Client: My target is the BAG domain of BAG family molecular chaperone regulator 1 from Caenorhabditis elegans. The site is a mostly helical surface mixing hydrophobic and polar residues.

The target sequence: AYDLNLRDVADLERGFLEKPKQVEMGKKLEKKVKYFNEEAERHLETLDGMNIITETTPENQAKRNREKRKTLVNGIQTLLNQNDALL

The starting 92-residue minibinder: SGGGEVTDEELDEAADALEETGAPKKIKKVVKKTVKAVKKKKPEENPELVNIMSKLVLLIIELILFIAEIGSPENIDQAEEMAESALDIVNL

Backbone model:
């Protein structure tokens, strides 16, 4: 009988401690995810505007440069999507 | 959890590949610092977030290698800023 009462008190204390810590950890994760996304979006803009082809760049190299930029852009975009799924 | 986990060895190999280029010493230092920071975060951080941060670091190293390959020093300041941003993300 009294074992149930002690068990109930322990469960209540555990809930009080765990719930505020879970909320704090969730806010911390959200902050990190949002910061990551802001920086990644800025990097996508930077990458899109990079001057990777000049008047002297051979056409085969220009094609490879565009493909490489596209791959990097797609990679960052994929990370943005994965990061959003954490929320 | 999706996709393969980025290993410490993969991060080290990417940083080592960068060391072999003519990229500025400051960028190489920031990249090494960032790789060390990601490794340090693994036991304390959400594993999915660590993996995403690790993949970002690998993408930034790939960008720097690309800039070095095409001989485009005018883009190096932007690449350095991206590398420092990655370090800030990891350390947040």
């Amino acid at each position: 009988a009294y074992d149930l009462n002690l068990r109930d008190v322990a469960d209540l204390e555990r809930g009080f401690l765990e719930k505020p810590k879970q909320v704090e950890m969730g806010k911390k994760l959200e902050k990190k995810v949002k910061y990551f996304n802001e920086e990644a979006e800025r990097h996508l803009e930077t990458l899109d505007g990079m001057n990777i082809i000049t008047e002297t760049t051979p056409e085969n190299q220009a094609k490879r440069n565009r493909e490489k930029r596209k791959t990097l852009v797609n990679g960052i975009q994929t990370l943005l999507n994965q990061n959003d799924a954490l929320l | 959890s999706g996709g393969g986990e980025v290993t410490d060895e993969e991060l080290d190999e990417a940083a080592d590949a960068l060391e072999e280029t003519g990229a500025p010493k400051k960028i190489k230092k920031v990249v090494k610092k960032t790789v060390k920071a990601v490794k340090k975060k693994k036991p304390e951080e959400n594993p999915e977030l660590v993996n995403i941060m690790s993949k970002l670091v690998l993408l930034i190293i790939e960008l720097i290698l690309f800039i070095a390959e095409i001989g485009s020093p005018e883009n190096i300041d932007q690449a350095e800023e991206m590398a420092e941003s990655a370090l800030d993300i990891v350390n947040l």

Consultant: All structures here are computed models, and the binding outcomes are predicted from them, not measured. Each step makes substitutions in the incumbent, the best binder so far.

Client: Following I52E+N75Y+S85N, how does the binder compare with the start?

Consultant: It is predicted to bind far worse. Binder Ile52, on helix 3, nestles among target Phe36, Leu79, Gln82, Asn83 and Leu86; glutamate keeps only Leu86. The other substitutions preserve their hydrogen bonds, so a charge in this greasy patch is the likeliest cause.

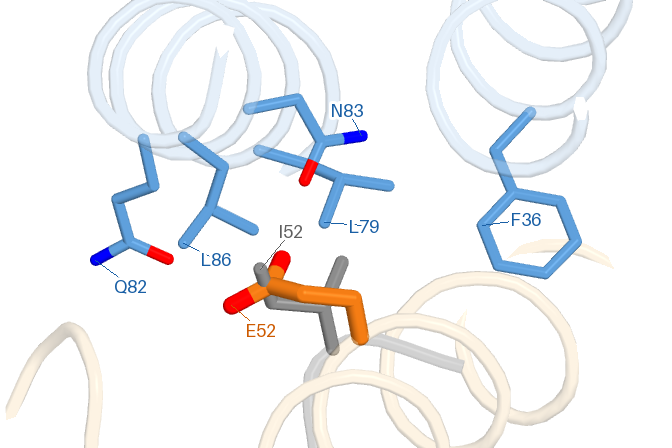
I52E beside target Phe36, Leu79 and Leu86, with the old side chain gray, the new one orange and target residues blue. Dashes in these pictures mark polar contacts in a single prediction; the text counts only contacts that most of the models share.

Client: Real talk, is L49Y+L56H+F66M bad news for binding?

Consultant: No, predicted binding rises, and this becomes the incumbent. All three lie on helix 3. Tyr49 keeps leucine's contacts, adds target Leu29, Val33 and Phe36, and hydrogen-bonds to the target's Lys32 backbone. His56 adds a hydrogen bond to target His43, while Met66 gives up target Ile52 and Asn65. Tyrosine's broad ring plausibly helps, though its effect isn't isolated.

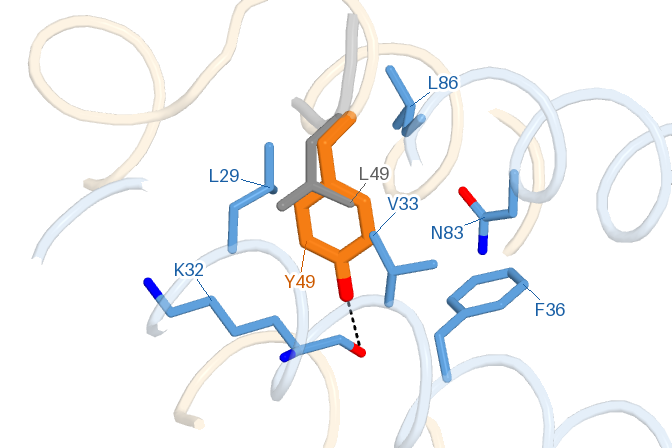
L49Y among target Leu29, Lys32, Val33 and Phe36.

Client: True or false: Y49L+I52L+M82I weakens the binder.

Consultant: True, it is modelled as far weaker. Leu49 loses the backbone hydrogen bond and target Val33 and Leu86. Leu52 trades target Gln82 for Val33, and Ile82, on helix 4, lets go of target Thr46. Hydrophobicity alone seems insufficient without a matching shape.

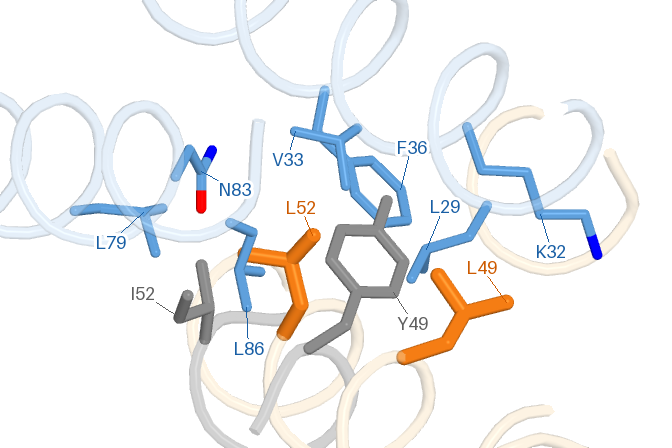
Y49L and I52L near target Lys32, Val33, Phe36 and Leu79.

Client: Which direction does binding move with L63W+M66S+M82Y?

Consultant: Sharply downward, by prediction. On helix 3, Trp63 adds target Leu47 and Ser66 keeps target Lys68; Tyr82 exchanges target Thr46 for Ile76. Binder His56 loses its hydrogen bond to target His43, so the two bulky rings may disturb the neighbouring fit.

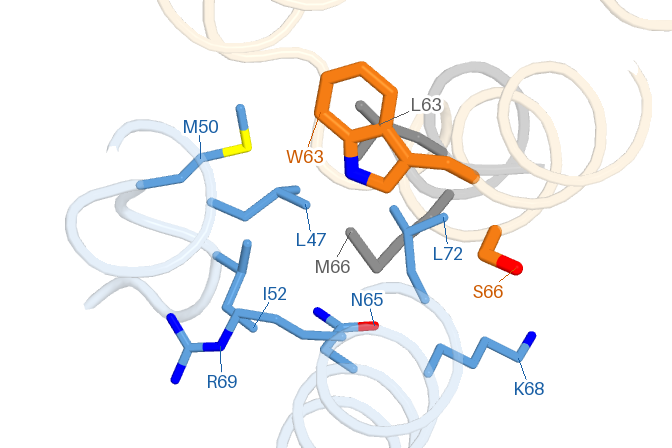
L63W and M66S near target Leu47, Met50, Lys68 and Leu72.

Client: After I52F+Q78I+M82Y, how does the binder compare with the incumbent?

Consultant: It is predicted to bind far worse, and no reliable arrangement of the complex emerges to explain why. Phenylalanine may crowd the patch that holds binder Ile52, but the helix 4 substitutions also replace residues resting against target His43, Thr46 and Met50.

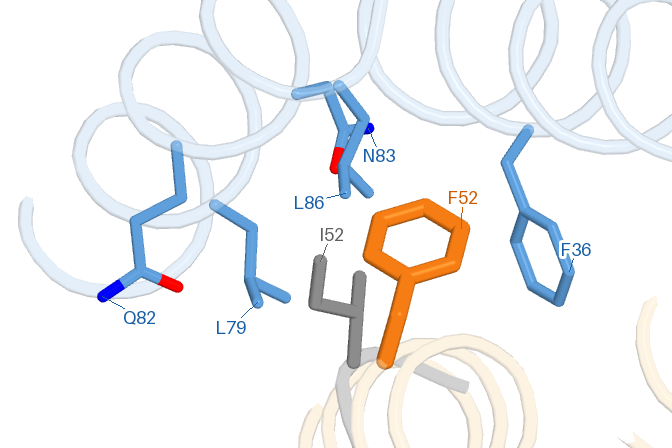
I52F with target Phe36, Leu79, Gln82 and Asn83.

Client: Frankly, is P43G+L92A bad news?

Consultant: No, predicted binding rises slightly, and both loop substitutions carry forward. Binder position 43 has no lasting target contact either way, and Ala92 keeps target Tyr35 while losing Lys32. The contacts don't explain the gain.

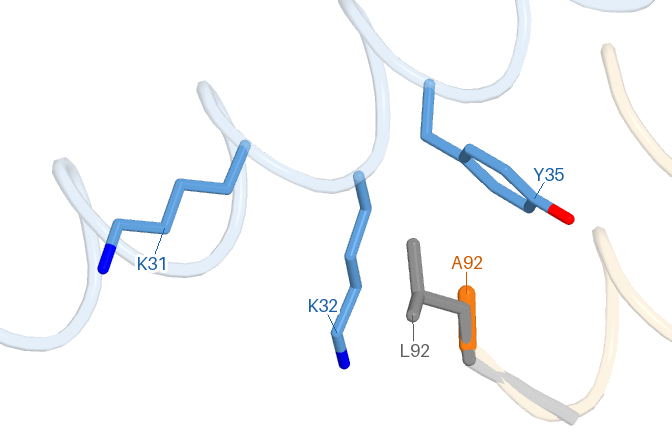
L92A beside target Lys31, Lys32 and Tyr35.

Client: True or false: E48Y+H56F+M66W makes a weaker binder.

Consultant: False, it is predicted to be slightly stronger and becomes the incumbent. Tyr48, on helix 3, adds target Gln82 and Ala85, hydrogen-bonding to the former's backbone. Phe56 trades the bond to target His43 for hydrophobic contact with Ile76. Where methionine meets only target Lys68, Trp66 also covers target Ile52, Asn65, Arg69 and Leu72, with a hydrogen bond to Asn65. Any of these rings could contribute.

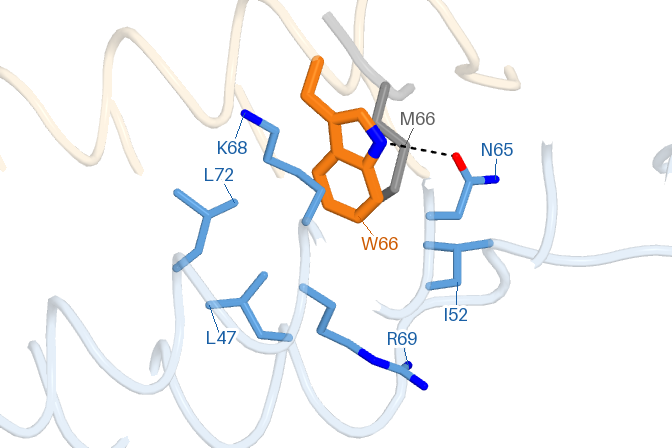
M66W among target Ile52, Asn65, Lys68, Arg69 and Leu72.

Client: Which way does binding go with K55W+M82L?

Consultant: Steeply downward in the prediction. Trp55, on helix 3, keeps target Leu79 and reaches Leu12 and Phe16, outside the site, while Leu82 loses target Thr46. Binder Tyr48, Tyr49 and Phe56 all shed interactions, suggesting that the binder shifts at the main interface's expense.

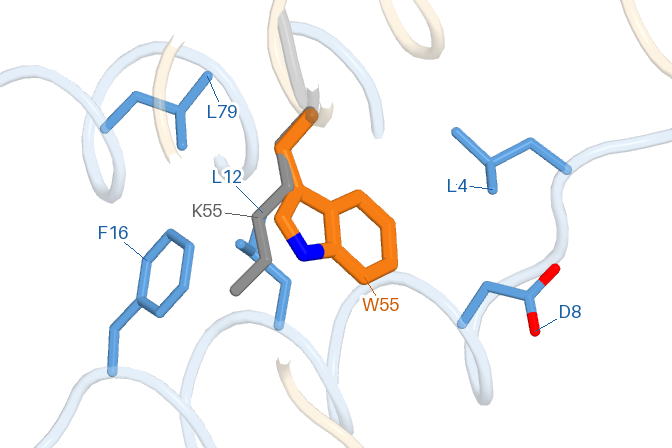
K55W near target Leu12, Phe16 and Leu79, with the old binder laid onto the new pose.

Client: Following Y49L+N51D+W66F, how does the binder compare?

Consultant: It is expected to bind worse. Leu49 holds only target Lys32, and Phe66 loses target Arg69, Leu72 and the hydrogen bond to Asn65. Binder Asp51 merely grazes target Gln82. Thinner packing at both ends of helix 3 may be responsible.

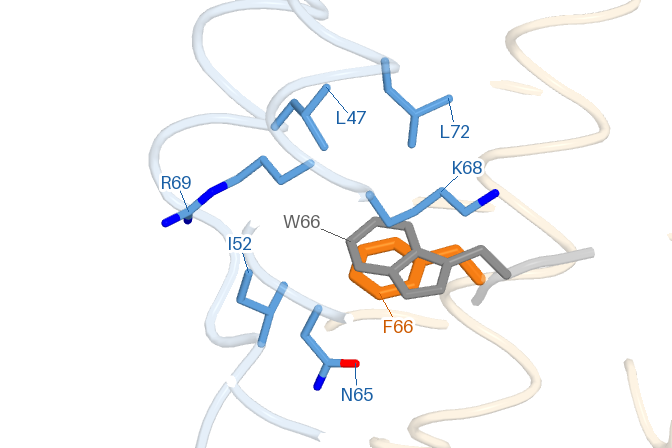
W66F beside target Ile52, Asn65 and Lys68.

Client: Honestly, is N46D+Y49L+I70L bad news?

Consultant: Yes, predicted binding suffers. Leu49 loses target Val33, Phe36 and the backbone hydrogen bond. Asp46, in a binder loop, leaves target Leu29, and Leu70, on helix 3, only brushes target Ile52. Removing Tyr49 again accompanies a loss, though never by itself.

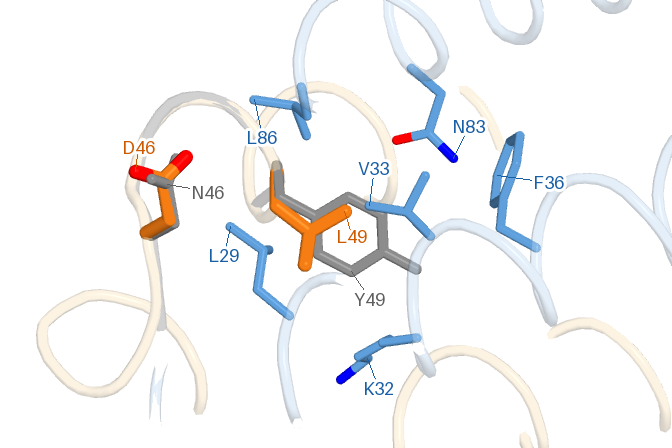
Y49L and N46D near target Leu29, Lys32 and Leu86.

Client: True or false: E5V+Y48A+W66M weakens binding.

Consultant: False; computed binding barely shifts, so the incumbent stays. Binder position 5 lies in a loop off the interface. Ala48 and Met66 give up their predecessors' hydrogen bonds and much packing, perhaps offset by binder Leu59 and Leu63 reaching target Leu72 and Met50, respectively.

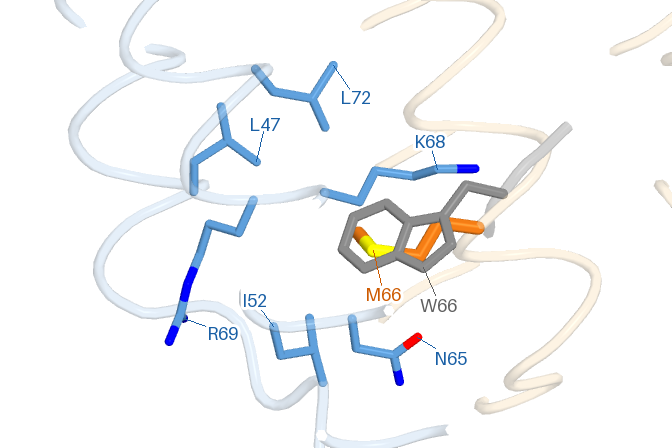
W66M near target Asn65, Lys68 and Leu72.

Client: Which direction does binding move with F56H+E62D+I67V?

Consultant: Nowhere; the prediction stays flat and the incumbent remains. His56 exchanges packing against target Ile76 for a hydrogen bond to His43, possibly an even trade. Further along helix 3, the shorter Asp62 still forms the salt bridge with target Lys68, while Val67 only skims target Met50.

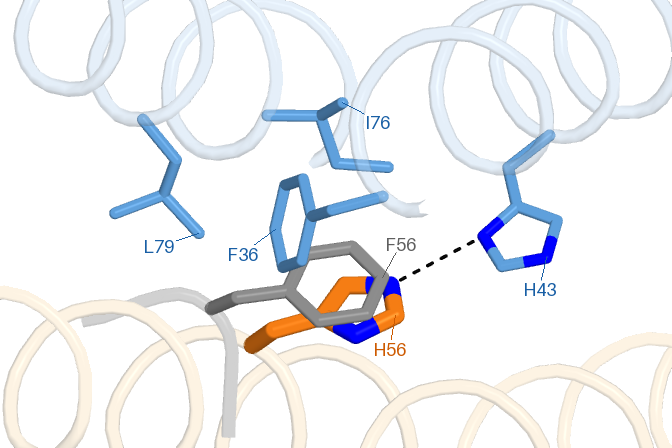
F56H among target Phe36, His43, Ile76 and Leu79.

Client: With just Y48A+W66M, how does the binder compare?

Consultant: It is predicted to bind comparably, leaving the incumbent in place. Ala48 scarcely reaches target Leu86, and Met66 retains only target Asn65 and Lys68. The two rings look dispensable as a pair, so extensive contact need not mean a large contribution.

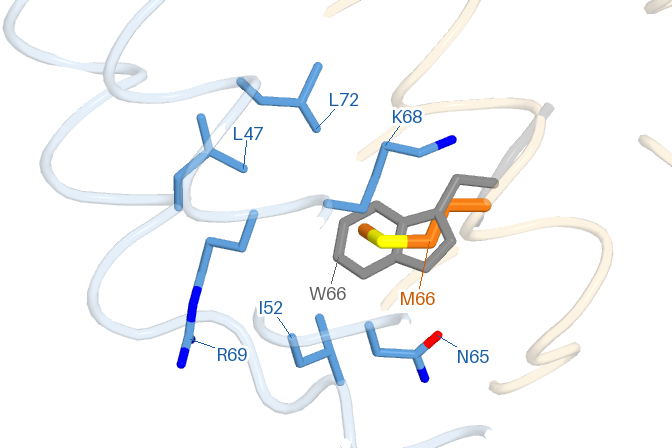
W66M with target Ile52, Asn65, Lys68 and Arg69.

Client: Plainly, is G3S+E5G+W66L bad news?

Consultant: Yes, predicted binding suffers slightly. Neither loop substitution engages the target. Leu66 keeps target Asn65 and Lys68, just as methionine does, so those contacts don't explain the dip. Leucine's branched shape or the altered loop might.

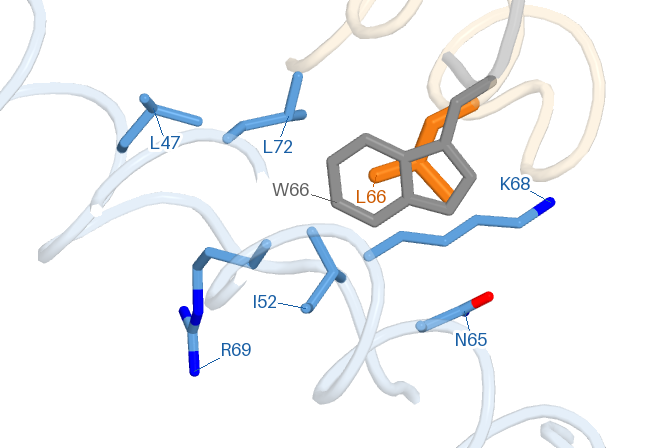
W66L beside target Asn65, Lys68 and Leu72.

Client: True or false: E5S+F56W makes the binder weaker.

Consultant: False; modelled binding hardly changes, and neither substitution is kept. Ser5 stays off the interface. Trp56 retains phenylalanine's partners and adds target Ala40 and His43, so there appears to be room for a larger ring but little reward.

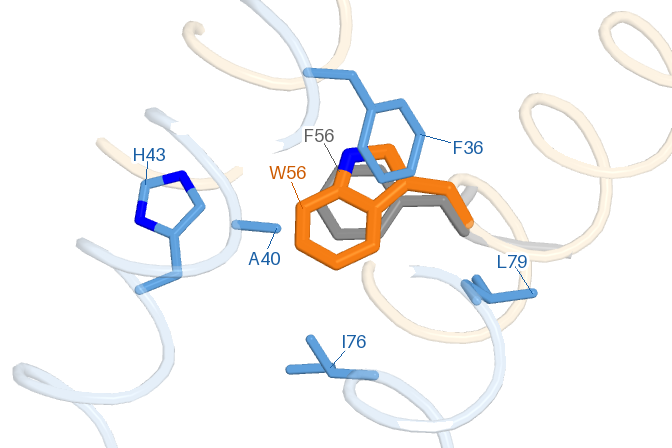
F56W among target Phe36, Ala40, His43 and Ile76.

Client: Which way does binding move with N46D+W66L+M82V?

Consultant: Downward, as modelled. Asp46 keeps target Leu29, but Leu66 covers less than tryptophan despite reaching target Met50, and Val82 loses target Thr46. Short, branched valine may be a poor replacement for flexible methionine.

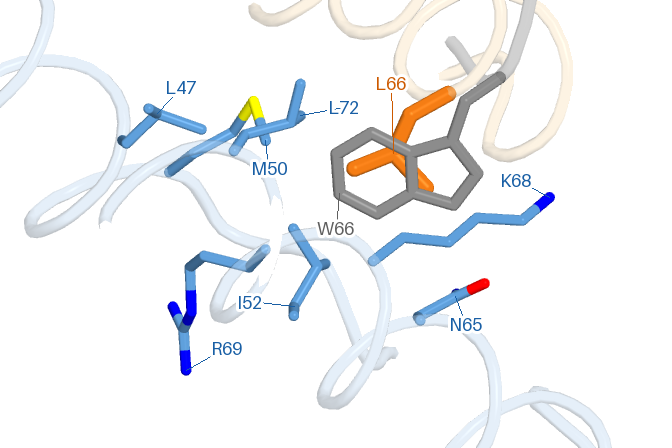
W66L near target Met50, Asn65 and Lys68.

Client: Following P47K+W66F+M82L, how does the binder compare?

Consultant: It is predicted to bind worse. Binder position 47, early in helix 3, makes no stable contact either way. Phe66 lacks the ring NH to hydrogen-bond with target Asn65, and Leu82 keeps target His43 but not Thr46. Either loss could matter.

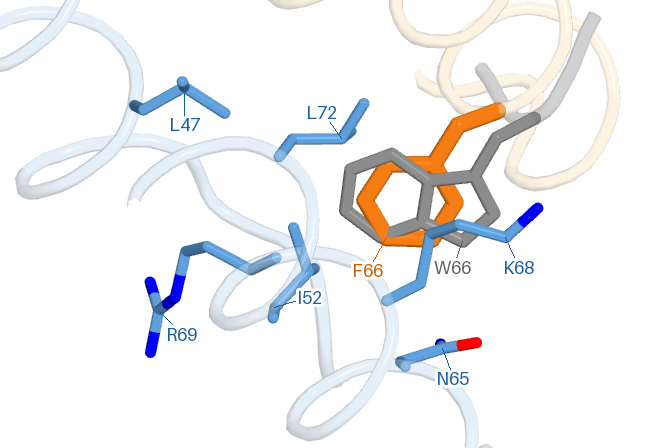
W66F with target Ile52, Asn65, Lys68 and Arg69.

Client: Real talk, is M53L+W66F+M82L bad news?

Consultant: Yes, computed binding falls. Leu53, on helix 3, settles against target Phe36, and Phe66 packs broadly, though without its hydrogen bond. Leu82 again misses target Thr46, and binder Tyr49 loses its bond to the target backbone. Replacing Met82 is a recurring suspect, although Y48A+W66M also loses that Thr46 contact at no apparent cost.

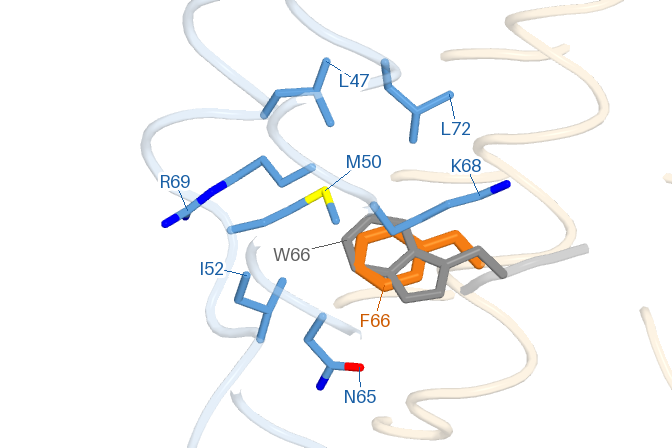
W66F among target Met50, Ile52, Asn65, Lys68 and Leu72.

Client: Which design is best overall?

Consultant: The one carrying P43G+E48Y+L49Y+L56F+F66W+L92A, predicted to bind far better than the start, with a confidently modelled interface.

Its sequence: SGGGEVTDEELDEAADALEETGAPKKIKKVVKKTVKAVKKKKGEENPYYVNIMSKFVLLIIELILWIAEIGSPENIDQAEEMAESALDIVNA

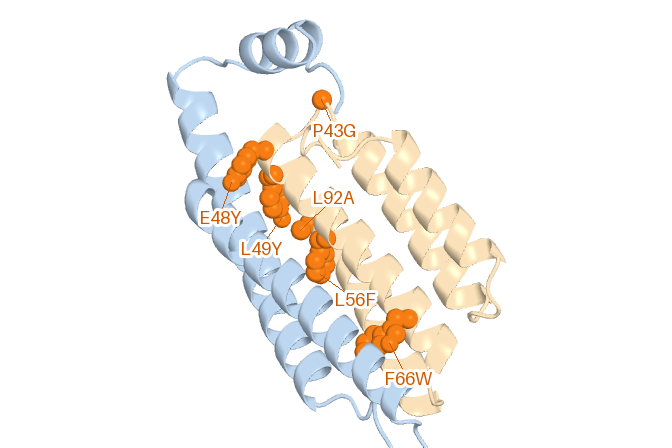
The final complex, with the target pale blue, the binder pale orange and side chains that differ from the start as orange spheres.

Client: What does this target want from a binder?

Consultant: The predictions favor a largely hydrophobic face on helix 3. Binder Tyr49 supplies a ring and a hydrogen bond around target Lys32, binder Ile52 fits beside target Phe36 and Leu79, and binder Leu59 and Leu63 continue the stripe toward target Leu72. Binder position 56 accepts histidine, phenylalanine or tryptophan. Tyr48 and Trp66 suit the ends, though alanine and methionine together do about as well, and either acidic residue at 62 pairs with target Lys68. On helix 4, the favored design keeps flexible Met82 against target His43 and Thr46, with small, polar Ser85 hydrogen-bonding to target Glu39 and His43.

The predictions disfavor shrinking binder Tyr49 to leucine, replacing binder Ile52 or Met82, and putting tryptophan at 55 or 63. Designs that swap Trp66 for leucine or phenylalanine also fall behind. All these substitutions come in combinations, so each warning remains an inference.